Reading a nanobody interface on a PIN-family toxin, one mutation at a time

The target is the toxin component of a toxin-antitoxin system, PIN family, from Burkholderiales, and the binder is a nanobody.

Target sequence: MKPALRVVLDTNVVLSALVFGGGPAARVRSGWQSRRIVPLASSATVGELLRVLAYPKFKLTANAQEDLLADYLPYVQIVKIPNSPPIVPPCRDPFDLPFLHLAIAGKARALVSGDKDLLVLDGAPGLCRVFAVEAFCREVLGE

Starting nanobody: DVQLQASGGGSVQAGGSLRLSCVASQNIEQRFVPGWYRQVPGSQRERVALIVYAFPIIAGSVEGRFTISRDNAKNSIYLQMNNLKPEDSAVYYCRARSFQSYWGQGTQVTVSS

Predicted structure:
Amino acid sequence: MKPALRVVLDTNVVLSALVFGGGPAARVRSGWQSRRIVPLASSATVGELLRVLAYPKFKLTANAQEDLLADYLPYVQIVKIPNSPPIVPPCRDPFDLPFLHLAIAGKARALVSGDKDLLVLDGAPGLCRVFAVEAFCREVLGE
Amino acid sequence: DVQLQASGGGSVQAGGSLRLSCVASQNIEQRFVPGWYRQVPGSQRERVALIVYAFPIIAGSVEGRFTISRDNAKNSIYLQMNNLKPEDSAVYYCRARSFQSYWGQGTQVTVSS
């Protein structure tokens, strides 16, 4: 039995996979449902997901938010980030730091994002590969 | 399989407080969405509060009066109910939602005017 691949999914990837039913994000969701991947999360990234799910523009009732969380959280592994967080590559957007801390502290094999500020870090020493969603599906999930 | 044991209900006058407890038979820190629900006979169960990891989500009808908390070492979640009103009278259930839902047996809360 192969161990599940440890991955960090940025908030927009998770949101797209939970809210929208098609495309590469749906293939990522299928990956965690089948236990091919284990999404990692931290306190900071969980908090961000909860805030984003509550945005009025998504028009999600509280019941719908609960249902979406129940389709994700049972598959997630929570990682405790040290108070002295790991050293990360320089990044332009401080809101991206929690994903970098999580990827390193959680020993992720991949970080999946559509954010150019994260994607530019692919290849940085000490960091896993960084994939756009479609590339992750094609190159890692073999789809 | 997760077993949940709810306790702490009782009778109280309006304006009073109660604290409900729910003890799980295993750790529910990860992979679960724990919460409290309530039901008046003849009505659907309504969500009162959830706690996602460390983040509470409180129903608007009880916001400012109820708080949810957890003690992961004791596999427990709690509902602190302050400034209780007669309309809060119900059977309160804890739930740990994962791949399926696990429910406690319920504890009666009765608030007299």

Structures and changes in binding alike are a computational model's predictions, not laboratory observations. Residues are numbered sequentially along each chain as shown.

The first variant carries F32T + F55H, one mutation in CDR1 and one in CDR2. The binder with both should bind the target more avidly than the starting design, so it becomes the new baseline. Binder residue 32 has no steady contact with the target before or after. At 55, phenylalanine packs on the target's S43, V46, G47 and L50. Histidine keeps the last three and adds hydrogen bonds to S43, both its side chain and its backbone, and to the backbone of G47. A likely reason is that histidine is polar enough to bond here yet still large enough to pack, though the two mutations were not separated.

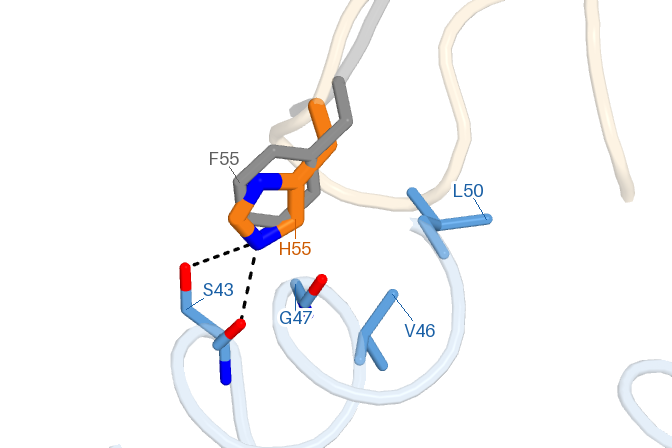
F55H in close-up, with the old side chain in gray, the new one in orange and target residues S43, V46, G47 and L50 in blue. In every panel, a dashed line is a polar contact in that particular model; a bond that most other predictions lack is treated as absent in the text.

Next comes Y53F + R97N, pairing a CDR2 change with a CDR3 change. Scoring this variant suggests far poorer binding to the target, and the baseline stays put. In the baseline, the binder's Y53 packs on the target's S43 and I78, while R97 forms salt bridges with E66 and D67 and packs on A70. With both mutations, the model no longer settles on a reliable placement, so there are no new contacts to read. Asparagine has no charge to offer the two acids, which may matter, but the pair doesn't show which mutation does the harm.

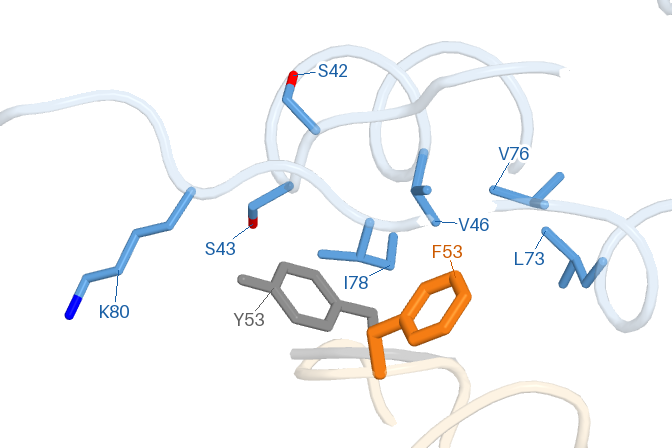
Y53F in close-up, with target residues S42, S43, V46, L73, V76, I78 and K80.

A54D changes a single CDR2 residue, next door to H55. When it was modeled, the complex with the target was strongly stabilized, and D54 joins the baseline. The original alanine only grazes the target's S43; aspartate hydrogen-bonds to it. Around it, the binder's Y53 now also packs on S42 and V46, while Q30 gives up its hydrogen bond to the backbone of I78. The probable gain is a polar partner for a serine that alanine could not bond through its side chain.

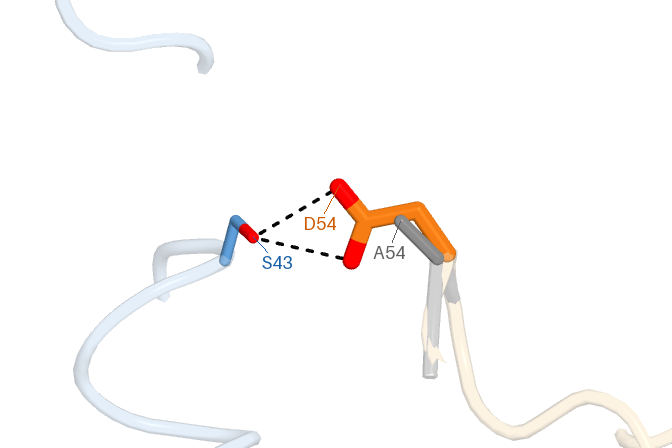
A54D in close-up, with target residue S43.

R31I swaps a long, charged CDR1 side chain for a greasy one. The binder with this mutation should bind the target less avidly than the baseline, which is kept. R31 hydrogen-bonds to the target's backbone at P74 and V76 and packs on P74. Isoleucine makes no steady contact at all, and the neighboring Y53 loses its packing on S42 and V46. The simplest inference is that isoleucine's side chain cannot form hydrogen bonds, so it cannot replace what arginine does here.

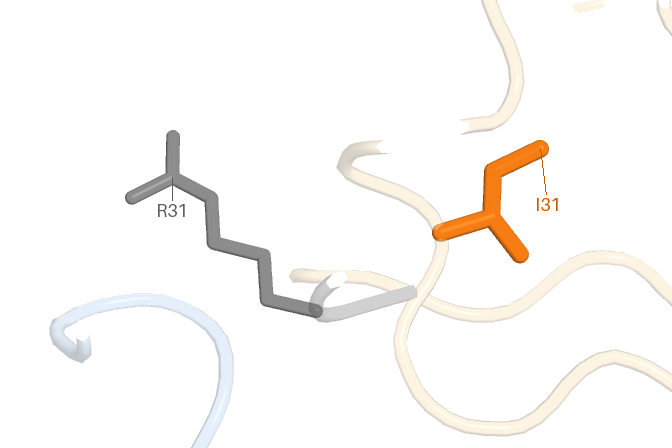
R31I in close-up, with the old binder laid onto the new pose and no target residue close enough to be drawn.

R97V + S98N alters two neighbors in CDR3. Scoring the pair suggests poorer binding to the target, so neither mutation is carried forward. In the current baseline, R97 packs on the target's D67 and A70 and holds a salt bridge with D67. Valine leaves only a light touch on A70. Residue 98 brushes A70 and P74 whether it is serine or asparagine. The lost charge pairing with D67 is the likelier cause, although S98N came along and its share is unknown.

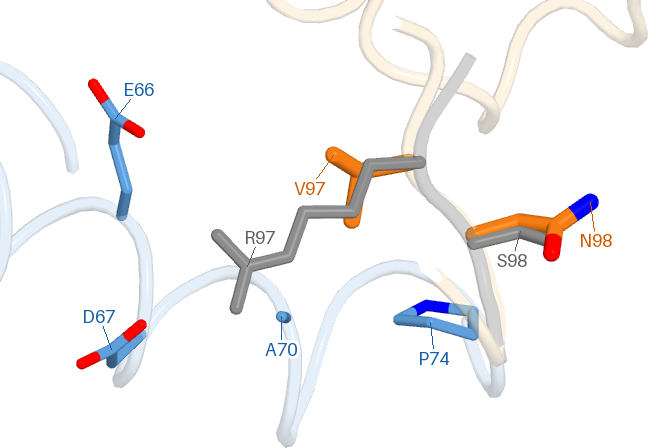
R97V and S98N in close-up, with target residues E66, D67, A70 and P74.

L50R puts a positive charge into CDR2, facing the target's acidic E66. When it was modeled, the complex with the target was destabilized, and L50 stays. Both leucine and arginine pack on E66, and the binder's R47 even gains a hydrogen bond to the target's N63. The contacts therefore don't explain the result. One possibility is that E66 is already well supplied with positive charge, since the binder's R47 and R95 both reach it.

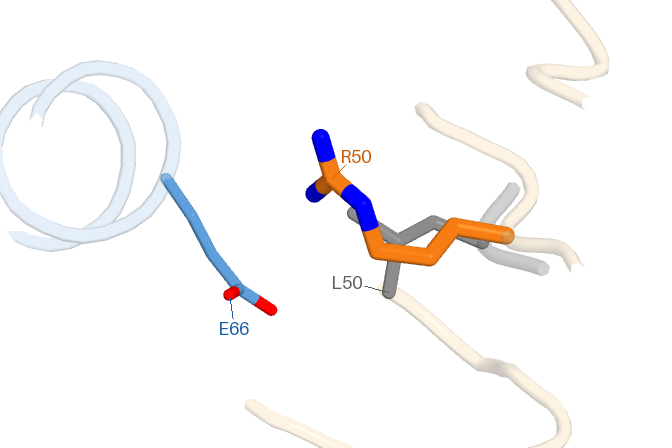
L50R in close-up, with target residue E66.

Y53N returns to the middle of CDR2, this time alone. The binder with this mutation should bind the target far less avidly than the baseline, which remains unchanged. Y53 packs on S42, S43, V46 and I78 of the target. Asparagine gives all of that up for a hydrogen bond to the backbone of V76, and the whole pose shifts. The binder's V33 and Y37 pick up some packing, but R31 loses its bond to the backbone of P74, and R47 and L50 lose their packing on A62 and E66. Asparagine is probably too small and too polar to fill the space tyrosine occupied.

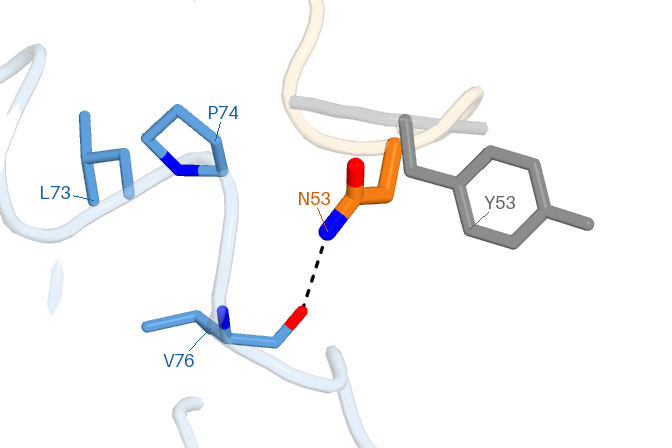
Y53N in close-up, with the old binder laid onto the new pose and target residues L73, P74 and V76.

L50T + Y53A trims two CDR2 side chains at once. Scoring this variant suggests far poorer binding to the target, and both originals are retained. The baseline's L50 packs on the target's E66, and Y53 covers S42, S43, V46 and I78. After the double mutation the model finds no placement it can trust. Both replacements are smaller, so lost packing is a reasonable suspect, but the pair can't say how the damage divides between them.

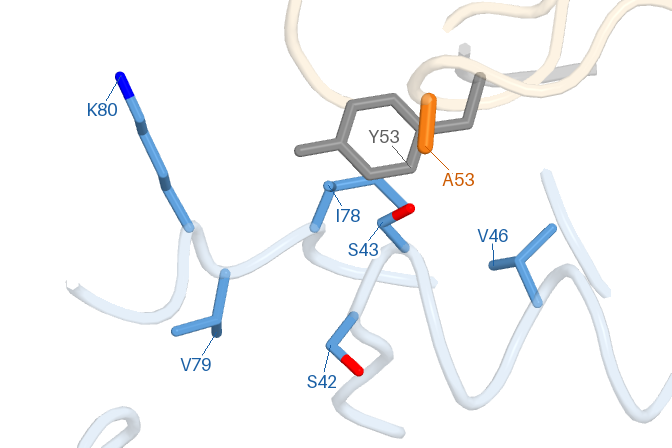
Y53A in close-up, with target residues S42, S43, V46, I78, V79 and K80.

V33Q places a longer, polar side chain in CDR1. When it was modeled, the complex with the target was stabilized, and Q33 enters the baseline. Valine only skims the target's L73. Glutamine hydrogen-bonds to the backbone of E66 and packs on both E66 and L69. The cost is R47's packing on A62. Glutamine's greater length and its ability to hydrogen-bond probably account for the gain, as valine's short, nonpolar side chain offers neither.

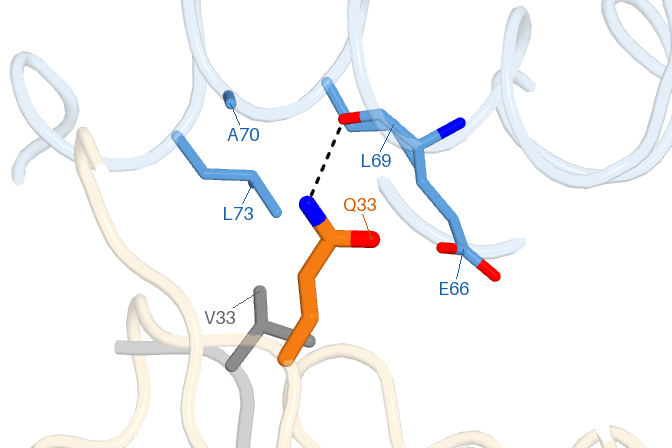
V33Q in close-up, with target residues E66, L69, A70 and L73.

E29S + Y53L combines a CDR1 change with another try at position 53. The binder with both mutations should bind the target about as avidly as the baseline, so the baseline is kept. Residue 29 has no steady contact with the target as glutamate or as serine. At 53, leucine still packs on the target's S43, V46 and I78, missing only S42 from tyrosine's set. Leucine is probably large and nonpolar enough to do most of tyrosine's packing.

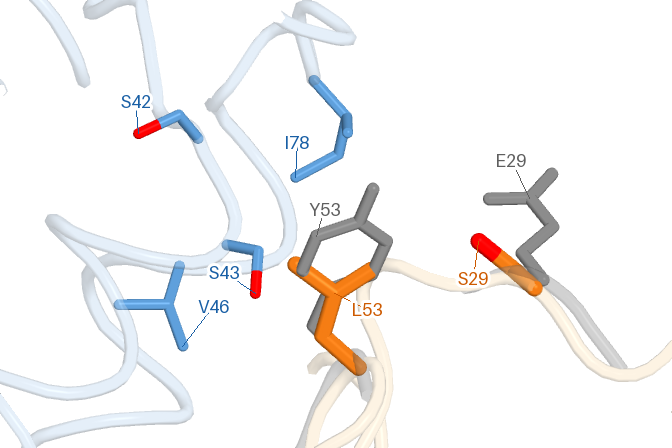
Y53L and E29S in close-up, with target residues S42, S43, V46 and I78.

Y53L + S98G + Q100G repeats that leucine alongside two glycines in CDR3. Scoring the trio suggests essentially unchanged binding to the target, and the baseline carries on as before. L53 again packs on S43, V46 and I78. G98 lightly touches A70 and P74, just as serine does, and residue 100 has no steady contact either way. The binder's R47 regains its packing on A62. With the contacts so well preserved, a level result is unsurprising, though opposing small effects could be hidden.

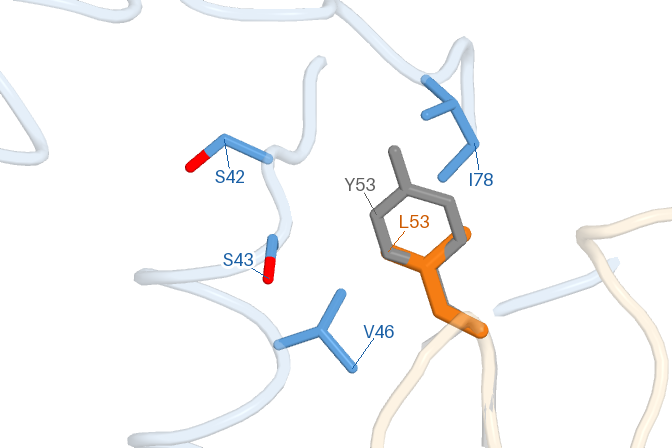
Y53L in close-up, with target residues S42, S43, V46 and I78.

S98G tests the CDR3 glycine by itself. When it was modeled, the complex with the target was largely unaffected, and S98 remains in the baseline. Serine and glycine make the same faint contact with the target's A70 and P74. The likely reading is that serine's small side chain contributes little here, so removing it costs little.

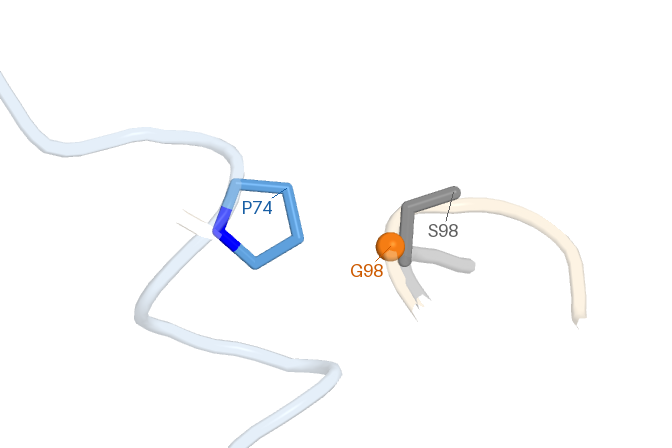
S98G in close-up, with target residue P74.

Y53M + D54N changes two adjacent CDR2 residues. The binder with this pair should bind the target about as avidly as the baseline, which is not replaced. Methionine packs on the same four target residues as tyrosine: S42, S43, V46 and I78. Asparagine keeps the hydrogen bond to S43 that aspartate made. Elsewhere, R31 gains packing on I78 and R47 on A62, while L50 loses its packing on E66. Both substitutes seem to preserve what counts locally, a bulky nonpolar group at 53 and a polar one at 54.

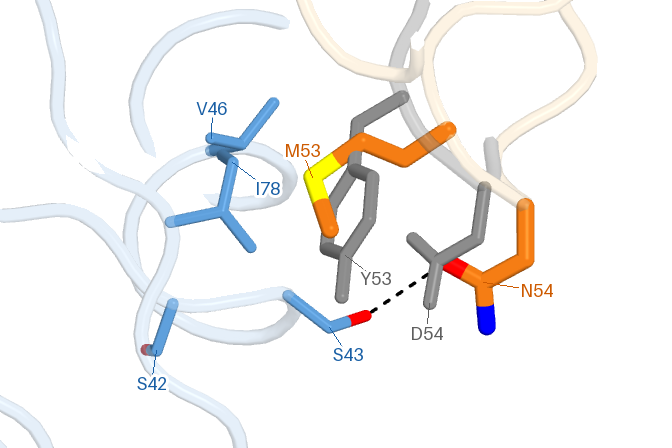
Y53M and D54N in close-up, with target residues S42, S43, V46 and I78.

Q30I makes a CDR1 residue at the edge of the contact nonpolar. Scoring it suggests poorer binding to the target, so Q30 stays. Both glutamine and isoleucine only lightly touch the target's I78, and the binder's R31 even gains packing on L73. Nothing in these contacts accounts for the loss. On paper, isoleucine against isoleucine looks like a good match, a reminder that matching greasy residues is no guarantee.

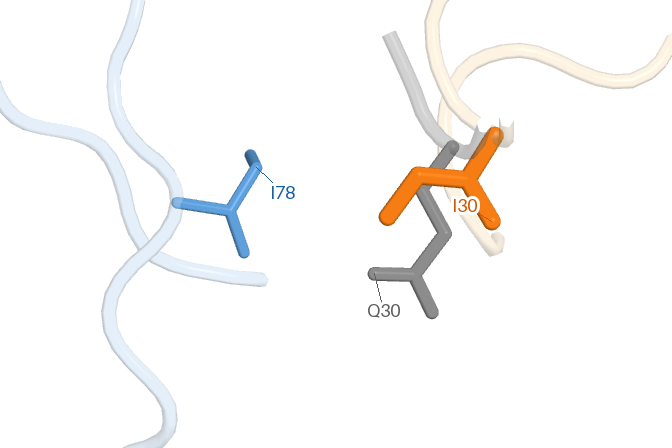
Q30I in close-up, with target residue I78.

P34L + Y53L + P56K spans CDR1 and CDR2. When the three were modeled together, the complex with the target was stabilized, and all three are carried forward. Residues 34 and 56 have no steady contact with the target before or after. L53 packs on V46 and I78, fewer residues than tyrosine reached. Around it, R31 gains packing on I78, Y37 on E66 and R47 on A62, while I57 lets go of L50 on the target. Y53L was level in two earlier combinations, so the gain may depend on P34L, P56K or the three together; the contacts don't settle it.

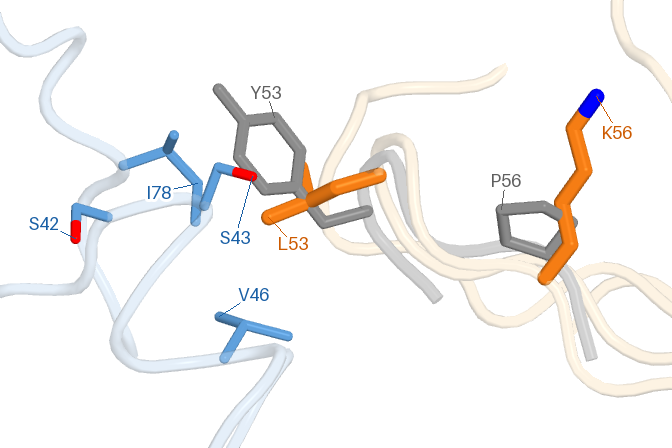
Y53L and P56K in close-up, with target residues S42, S43, V46 and I78.

L50F + I57V + F99V reshapes nonpolar side chains in CDR2 and CDR3. The binder with all three should bind the target about as avidly as the new baseline, which is retained. F50 keeps the packing on the target's E66 and adds L50. V57 loses the light touch on L50 that isoleucine had. V99 still packs on P74 but no longer on Y75, as expected of a smaller side chain. The added and lost packing may roughly cancel, though the trio can't prove it.

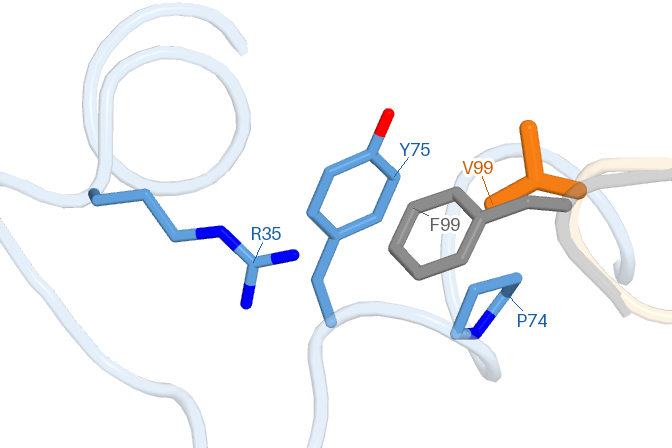
F99V in close-up, with target residues R35, P74 and Y75.

D54Q + S98Y pairs a longer side chain in CDR2 with a much larger one in CDR3. Scoring the two suggests about the same binding to the target, so the baseline is unchanged. Q54 loses aspartate's hydrogen bond to S43 and merely grazes it. Y98, unlike serine, packs firmly on P74, and R95 gains a hydrogen bond to N63 while R97 packs on E66. The new CDR3 contacts may offset the lost bond, but neither mutation was tried alone in this setting.

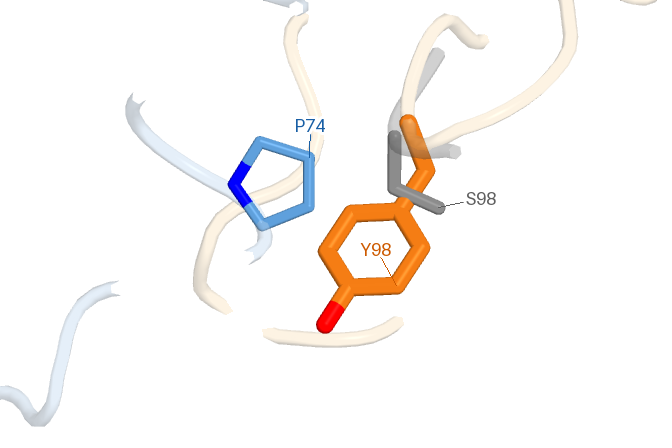
S98Y in close-up, with target residue P74.

That leaves the variant with P34L, Y53L and P56K as the best overall. It also carries F32T, V33Q, A54D and F55H, and its predicted binding is far better than the starting design's.

Final nanobody: DVQLQASGGGSVQAGGSLRLSCVASQNIEQRTQLGWYRQVPGSQRERVALIVLDHKIIAGSVEGRFTISRDNAKNSIYLQMNNLKPEDSAVYYCRARSFQSYWGQGTQVTVSS

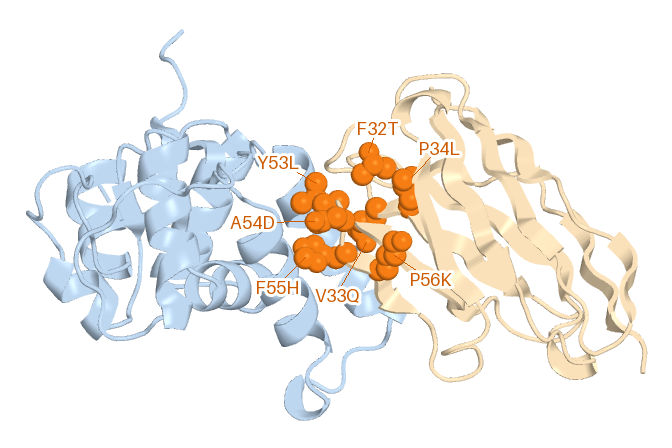
The whole final complex, with the target in pale blue, the binder in pale orange and the side chains that differ from the start as orange spheres.

What does this target want from a binder? The predictions favor a CDR2 that pairs bulk with polarity. Position 53 wants a large, mostly nonpolar side chain against V46 and I78: leucine and methionine hold up in combinations, asparagine alone does badly, and alanine fares badly alongside L50T. Phenylalanine remains unresolved because it came with R97N. Position 54 favors a polar side chain near S43. Aspartate is a large predicted gain over alanine, and asparagine and glutamine appear tolerated in company. Histidine at 55 looks promising, with the caveat that it arrived with F32T. At 50, leucine is a sound choice and phenylalanine is tolerated in combination, while arginine is best avoided.

In CDR1, the predictions favor glutamine at 33, to reach E66 and L69, and arginine at 31, to bond with the target's backbone around P74 and V76. Keep glutamine at 30, even though its contacts don't say why. In CDR3, arginine at 97 is worth keeping for D67, since both variants that removed it were predicted to be worse, though each carried a second mutation. Position 98 is forgiving, and 99 may accept a smaller nonpolar side chain. Y37, R47 and R95 all engage E66 in the final model, but none was varied, so their importance is an inference from contacts alone. Above all, avoid stripping bulk from 53 or the positive charge from 31 and 97, and don't assume that one more positive charge near E66 will help.